# Shaping a minibinder against Clostridium TetR

The binder covers a mostly helical surface of the regulatory protein TetR from Clostridium, where a patch of aromatic and aliphatic side chains lies beside a strongly charged helix. All structures and binding effects described here come from computation, with no experimental measurement behind them.

Target sequence: MPKTEEQNQKIQDKRKEEILEAALEEFSRKGYSGTKISDIIKRAEISQGLIYHYYKSKEELYLAVIEKSIELSMGLVETIRNSNLKGWAGIYAMTQYLVQWLRSGGEGKVRFFFIQQASMLEPMPVEVKTALAKSMQMLEFTKILIEEAQKEGKVIEGDPRMLATIYWQLLQGIILSDIILDNIGTSNDESNTPDENIILRIIKK

Starting minibinder, 81 residues: MNLDDLDPDNLKLALELERFGKELIEREGEDLTLESFARRFGRKFRELKRKNPGKFNSASAAEFIFRRLFFPHFVKRDAAQ

Co-folded model of the target and the binder:
């Protein structure tokens, strides 16, 4: 019996999600140049014909992974805004979310690392550059929270853009360390992951 | 994301994960920290994914449930201190 149009759309969305998850894993581990579509097909356990139904090229798929990652990041911004969290409360909550989600073993750390790798792509296609530029919204949001927290007397004096930059550089370093230890076979104990209080000492007054 | 937009397999398991989170909060109340919740929520997600290969593979759904349904609860509670 034929499935409803709604059921067919949900099956297609599931297949897209499977492809994007496999692509994220392959791209993050091997980089853009080191990843073949056949690697993604194997990981997702799908046919070559099926993947090309959704994505016409490696570049298109890479861009889709970037855009998905940005969408998820903007969801965090929305959550903090909808919770009426500003200044120090906002940056504390954002740090708690990132630390606790990283500790949960979800896709968060792989996704952060993937975006870092994408920013180093050479040559960088214009579409990838345009998509990555949207990630500056997170830096701008963080800068605004830091400015507010400085007015509250909670964050040290200094250029809020530079403080936001240092904050994200530290988080990226933590994420990279976790991925490296996982990849070389050394288990990373949750007790070794910095908590939000330690992380925020780099900016706390 | 809207949970109603998920395919039937992911939706069923996402709702099971959501129920787990709600029951955990109800059972442990004020003694439950965000850290303990996140660890157990993440463990449950990995368990459901492992036991249901090909049926629960949307890390985005788990992230949505944690971010939209549970994270604000703990943040607002803890900020009131």
């Amino acid at each position: 019996m034929p499935k409803t149009e709604e059921q067919n759309q949900k099956i297609q969305d599931k297949r897209k999600e499977e492809i994007l998850e496999a692509a994220l894993e392959e791209f993050s581990r091997k980089g853009y140049s080191g990843t073949k579509i056949s690697d993604i097909i194997k990981r997702a356990e799908i046919s070559q014909g099926l993947i090309y139904h959704y994505y016409k090229s490696k570049e298109e798929l890479y861009l889709a992974v970037i855009e998905k990652s940005i969408e998820l990041s903007m969801g965090l911004v929305e959550t903090i805004r909808n919770s009426n969290l500003k200044g120090w409360a906002g940056i504390y909550a954002m740090t708690q979310y990132l630390v606790q989600w990283l500790r949960s073993g979800g896709e968060g750390k792989v996704r952060f690392f993937f975006i870092q790798q994408a920013s180093m792509l050479e040559p960088m296609p214009v579409e990838v550059k345009t998509a990555l530029a949207k990630s500056m919204q997170m830096l701008e949001f963080t800068k605004i929270l830091i400015e507010e927290a400085q007015k509250e007397g909670k964050v040290i004096e200094g250029d809020p853009r530079m403080l936001a930059t240092i904050y994200w550089q530290l988080l990226q370093g933590i994420i990279l360390s976790d991925i490296i230890l996982d990849n070389i076979g050394t288990s990373n104990d949750e007790s070794n992951t910095p908590d939000e209080n330690i992380i925020l000492r780099i900016i706390k007054k | 994301m809207n949970l109603d937009d998920l395919d039937p397999d992911n939706l069923k398991l996402a709702l099971e994960l959501e129920r787990f989170g709600k029951e955990l909060i109800e059972r442990e109340g004020e003694d439950l920290t965000l850290e303990s919740f996140a660890r157990r929520f993440g463990r449950k997600f990995r368990e459901l994914k492992r036991k249901n290969p090909g049926k629960f593979n949307s890390a985005s759904a788990a992230e949505f449930i944690f971010r939209r349904l549970f994270f604000p609860h703990f943040v607002k509670r803890d900020a009131a201190q």

The binder's third helix lies across target Tyr97 and Trp101, and its second helix passes target Gln100. Binder loops reach the charged helix, which carries target Lys14, Glu17, Glu18 and Glu21. Each mutant is made from, and compared with, the best design so far, called the parent sequence.

## 1. R67H

Binder Arg67, in helix 3, lies against target Gly75, Leu76, Thr79 and Tyr97, and hydrogen-bonds to Thr79 and the Gly75 backbone. With histidine here, the mutant ranks worse and is set aside. Its binding geometry is uncertain, but histidine is probably too short to reproduce arginine's hydrogen bonds.

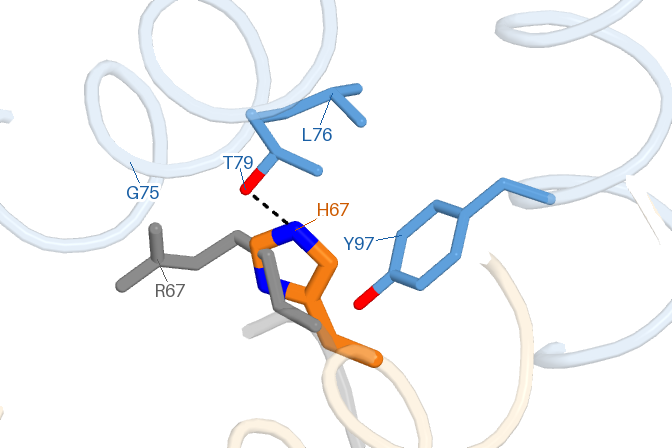
R67H, with the old side chain in gray, the new one in orange, and target Gly75, Leu76, Thr79 and Tyr97 in blue. In every panel, a dashed line is a polar contact in that particular model; some don't hold up in repeat predictions, and the text doesn't count them.

## 2. A59K

Lysine replaces binder Ala59, a helix 3 residue that touches target Glu107. Computed binding goes down, so alanine stays. No reliable arrangement emerges for the mutant. Although a positive charge near a glutamate looks attractive, the site may lack room for a long side chain.

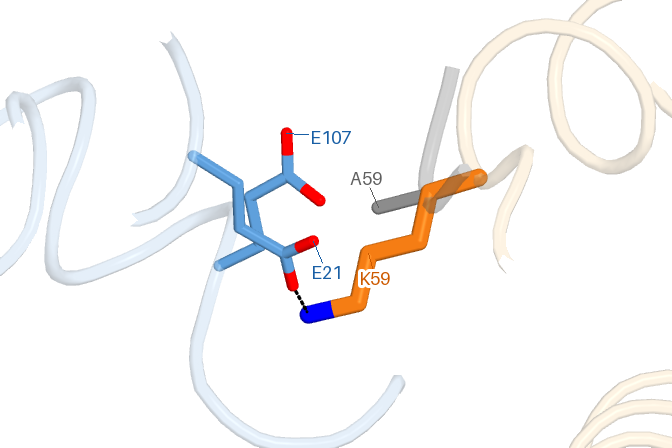
A59K with target Glu21 and Glu107.

## 3. F66S

Binder Phe66, in helix 3, rests against target Tyr97 and Trp101. Changing it to serine gives a poorer predicted binder, and the parent sequence stands. The new contacts cannot be assigned, but a small hydroxyl side chain presumably leaves these target rings poorly covered.

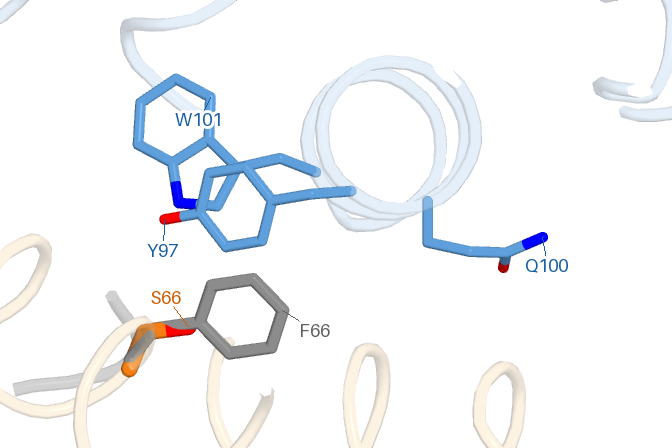
F66S beside target Tyr97, Gln100 and Trp101.

## 4. R67Y

Tyrosine now takes the place of binder Arg67, which spans target Gly75, Leu76, Thr79 and Tyr97. This mutant ranks far worse and is dropped. Its placement is unreliable, so the reason is an inference: like histidine, tyrosine lacks arginine's flexible reach and guanidinium group, and its larger ring may also crowd the site.

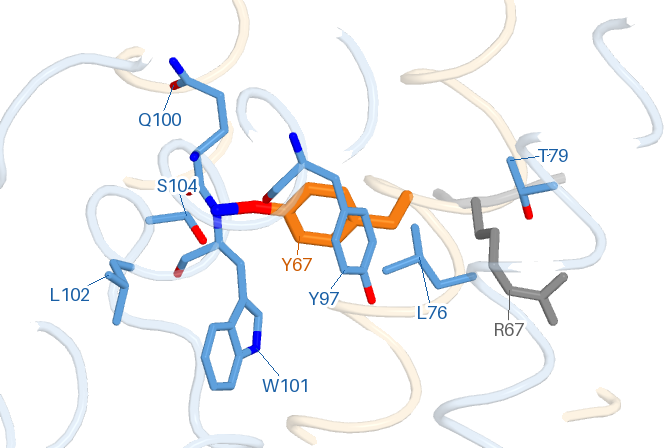
R67Y among target residues including Leu76, Thr79, Tyr97 and Trp101.

## 5. A38L

In helix 2, binder Ala38 sits against target Gln100. Leucine at this position is expected to reduce affinity sharply, and alanine is kept. There is no trustworthy picture of the new interface. Where helices approach closely, a methyl group can fit while a branched side chain forces them apart, which may be the case here.

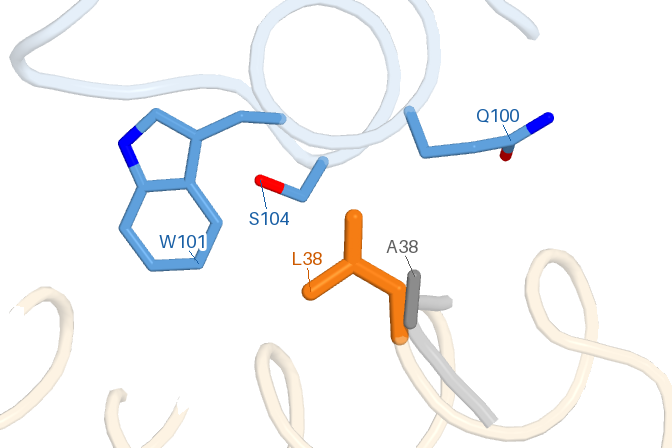
A38L with target Gln100, Trp101 and Ser104.

## 6. N57H

Binder Asn57, in the loop before helix 3, hydrogen-bonds to target Glu18. The histidine mutant ranks about the same and is not adopted. His57 touches Glu18 without that hydrogen bond, while binder Ser60 gains contact with target Leu72 and binder Glu63 forms a salt bridge with target Arg111. The gains and the loss may roughly cancel.

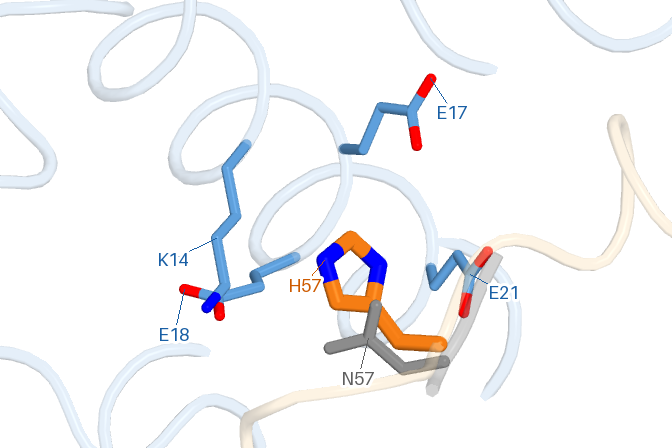
N57H near target Lys14, Glu17, Glu18 and Glu21.

## 7. K49Y

This change puts tyrosine in place of binder Lys49, which forms a salt bridge from helix 2 to target Glu21. The modelled interaction gets weaker, and lysine remains. Where the tyrosine settles is unclear, but losing a positive charge beside an acidic surface is a likely cost.

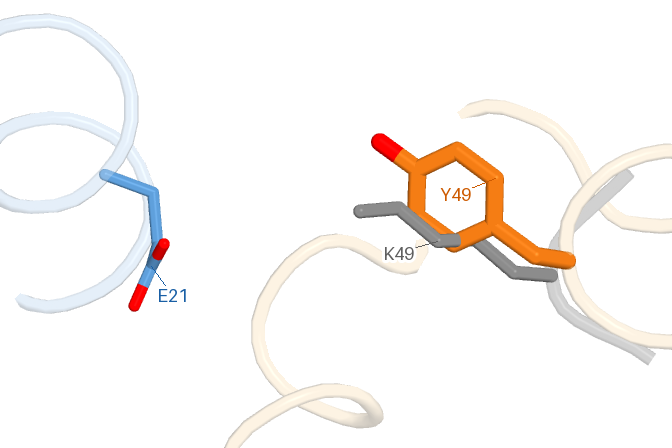
K49Y and target Glu21.

## 8. F71T

Binder Phe71, in helix 3, contacts target Ala93 and Tyr97. Threonine here makes a far poorer predicted binder and is not retained. The mutant cannot be placed with confidence. A short, partly polar side chain probably fails to fill the hydrophobic space that the phenyl ring occupies.

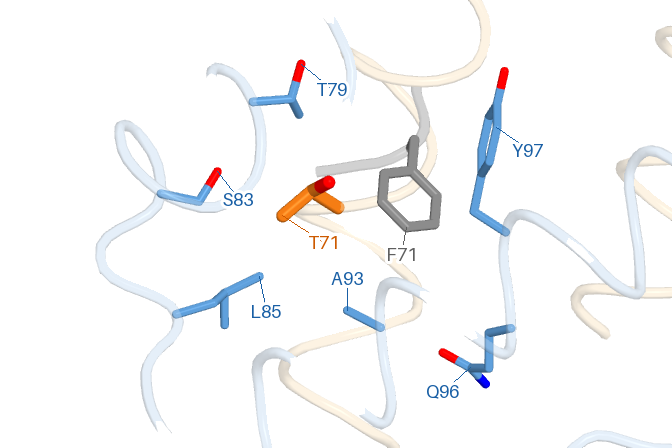
F71T with nearby target residues, including Leu85, Ala93 and Tyr97.

## 9. R67G and R68K

Two neighbours in binder helix 3 change together. Arg67, hydrogen-bonded to target Gly75 and Thr79, becomes glycine, and Arg68, which only grazes target Glu78, becomes lysine. The pair ranks worse, and neither is carried forward. The resulting contacts are uncertain. Loss of the Arg67 side chain would fit the other results at that position, and glycine can destabilize a helix, but the effect of R68K cannot be separated out.

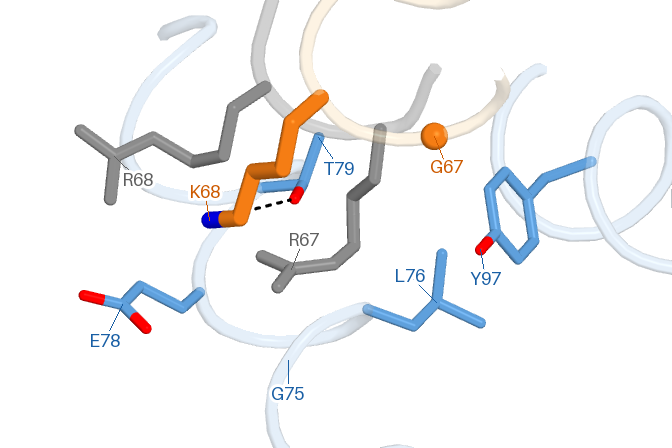
R67G and R68K with target Gly75, Leu76, Glu78, Thr79 and Tyr97.

## 10. E35G and E63Q

Binder Glu35, in helix 2, touches target Gln100 and forms a salt bridge with target Arg103. Binder Glu63, in helix 3, hydrogen-bonds to target Tyr97 and lies against Trp101. When they become glycine and glutamine, respectively, computed binding goes down, so both glutamates stay. No dependable structure shows why. Each change removes a negative charge from the interface, and either or both could be responsible.

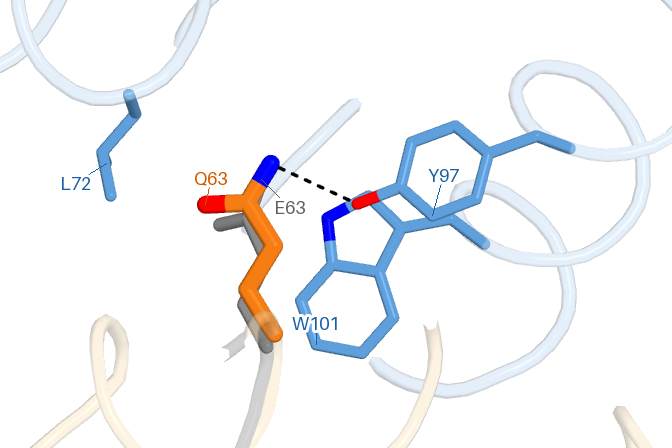
E63Q beside target Leu72, Tyr97 and Trp101.

## 11. A38L and F71Y

Leucine again replaces binder Ala38, next to target Gln100, while binder Phe71, against target Ala93 and Tyr97, gains a hydroxyl group as tyrosine. The modelled interaction gets much weaker, and the parent sequence is unchanged. The mutant's geometry is unresolved. Because A38L alone carries a large penalty, it could account for this result, which says little about tyrosine at position 71.

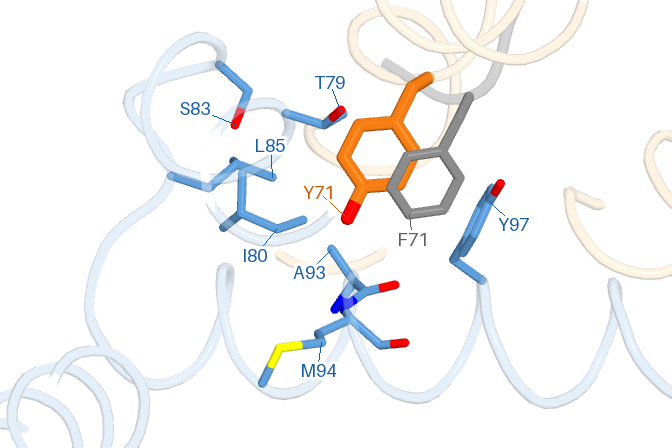
F71Y among target residues including Ile80, Leu85, Ala93 and Tyr97.

## 12. R46K

From helix 2, binder Arg46 donates a hydrogen bond to the backbone of target Ser104. Lysine leaves predicted affinity essentially unchanged, and arginine is kept. Lys46 instead touches target Gly105 and bonds to its backbone, while binder Ser60 gains a hydrogen bond to target Lys68. Either long, basic side chain seems able to find a backbone partner here.

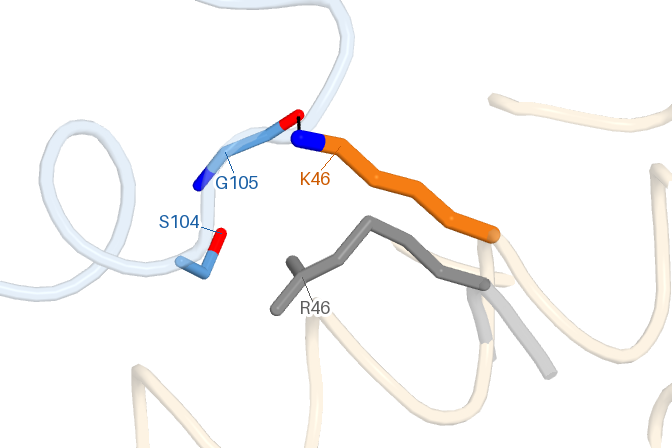
R46K with target Ser104 and Gly105.

## 13. S60V

Binder Ser60, near the start of helix 3, hydrogen-bonds to target Glu17. With valine, computed binding falls steeply, so serine stays. The new contacts are not reliably defined. Valine's side chain cannot donate a hydrogen bond, and it probably presses nonpolar bulk against a carboxylate.

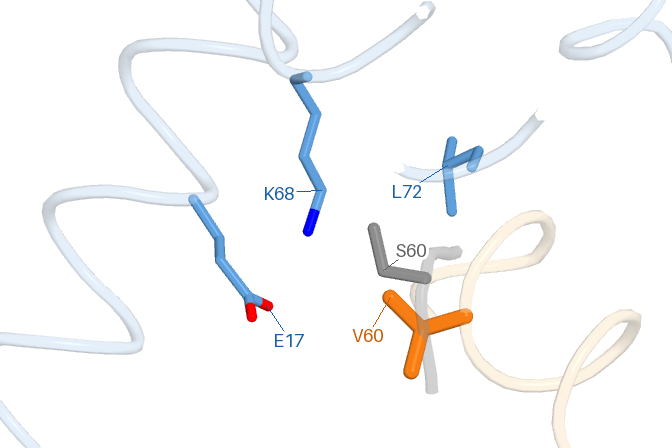
S60V near target Glu17, Lys68 and Leu72.

## 14. K49S

Serine is tried in place of binder Lys49, the salt-bridge partner of target Glu21. The change is expected to reduce affinity and is discarded. Although this mutant also lacks a dependable structure, both a large and a small neutral residue now fare worse than lysine, suggesting that the charge matters.

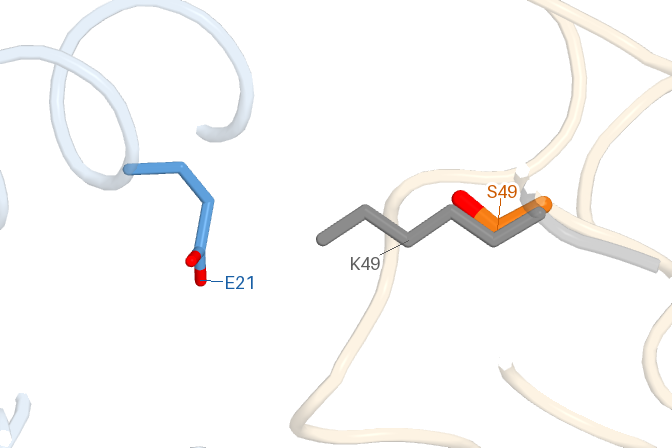
K49S and target Glu21.

## 15. D7E

Binder Asp7, in the N-terminal loop, touches target Lys10 and Lys14 and forms a salt bridge with the latter. Lengthening it to glutamate gives a mutant that ranks better and becomes the parent sequence.

Glu7 lies against target Glu18, bringing like charges together. Elsewhere, binder Leu6 meets target Glu17, binder Ala38 meets target Ser104, and binder Lys49 forms a salt bridge with target Glu25. Binder Asp4 loses its backbone hydrogen bond to target Lys10, and binder Asp9 and Gly54 lose their bonds to target Lys14. The contacts of Glu7 itself do not explain the gain, which may come from this wider rearrangement.

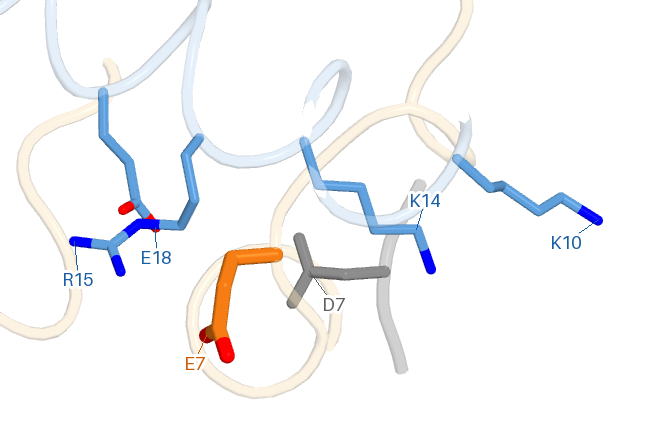
D7E with target Lys10, Lys14, Arg15 and Glu18.

## 16. F74L

Leucine replaces binder Phe74, a helix 3 residue in only marginal contact with target Gln96. The change is expected to enhance affinity, and it joins D7E in the parent sequence.

Leu74 nestles against target Ala93 and Gln96. Relative to its parent, the mutant gains contacts from binder Glu35 to target Gln100 and from binder Phe71 to target Ala93, plus a hydrogen bond from binder Arg67 to target Tyr97. Binder Leu34 leaves target Gln96 and Gln100, and binder Ala38 leaves target Ser104. The smaller hydrophobic side chain may let helix 3 seat more closely.

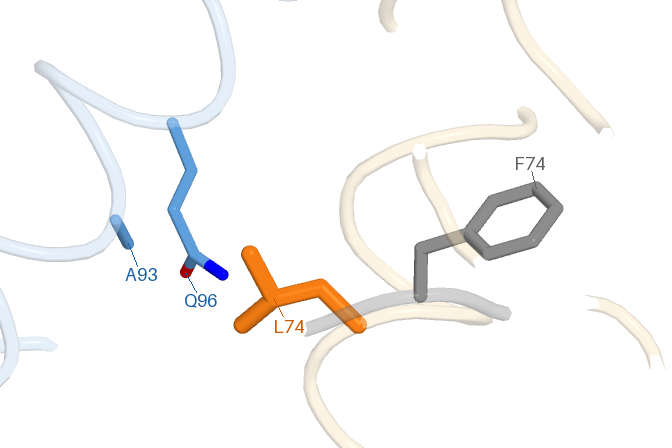
F74L beside target Ala93 and Gln96.

## 17. F45L and L48I

In binder helix 2, Phe45, which touches target Glu107, becomes leucine, and Leu48, which has no persistent target contact, becomes isoleucine. Computed binding goes up greatly, and both changes are kept.

Leu45 still touches Glu107, and Ile48 remains without a regular partner on the target. Binder Ser60 hydrogen-bonds to target Glu17, binder Ala62 meets target Glu107, and binder Phe66 reaches target Ser104, whose backbone loses its bond to binder Arg46. Repacking of helix 2 may improve the fit of helix 3, though neither change can be credited alone.

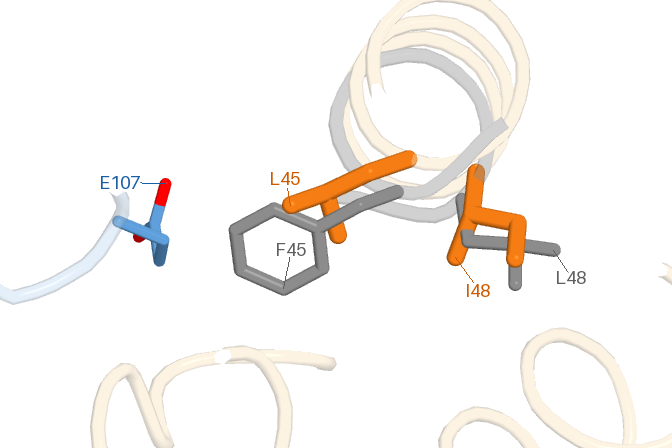
F45L and L48I with target Glu107.

## The best-ranked design

The overall best carries D7E, F45L, L48I and F74L. It ranks far better than the start, and its interface is predicted with confidence.

Final sequence: MNLDDLEPDNLKLALELERFGKELIEREGEDLTLESFARRFGRKLREIKRKNPGKFNSASAAEFIFRRLFFPHLVKRDAAQ

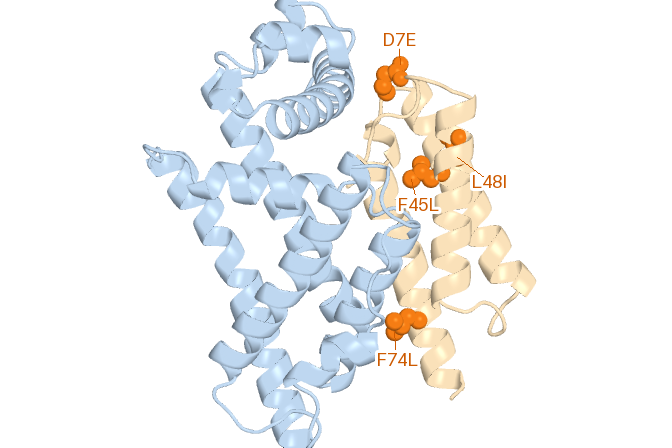
The final complex, with the target in pale blue, the binder in pale orange, and side chains that differ from the start as orange spheres.

## What this target wants from a binder

The predictions favor a hydrophobic face on binder helix 3. Phe66, Phe70 and Phe71 surround target Tyr97, with Phe66 also covering Trp101, while binder Leu74 and Val75 extend the face to target Ala93 and Leu85. Small polar residues at 66 or 71 are disfavored, yet more bulk is not always useful: leucine outranks phenylalanine at 74, and Leu45 is favored when paired with Ile48. Alanine is preferred to leucine at 38 and to lysine at 59.

Around this core, the predictions favor arginine at 67, a small hydrogen-bond donor at 60 facing target Glu17 and Glu21, and a positive charge at 49, which pairs with target Glu107 in the final model. Binder Glu35 and Glu63, tested only together, end up opposite target Arg103 and Arg111 and are best retained. Positions 46 and 57 tolerate lysine and histidine, respectively. The changes to avoid most are those with the largest predicted costs: a bulky ring at 67, leucine at 38, valine at 60 and threonine at 71.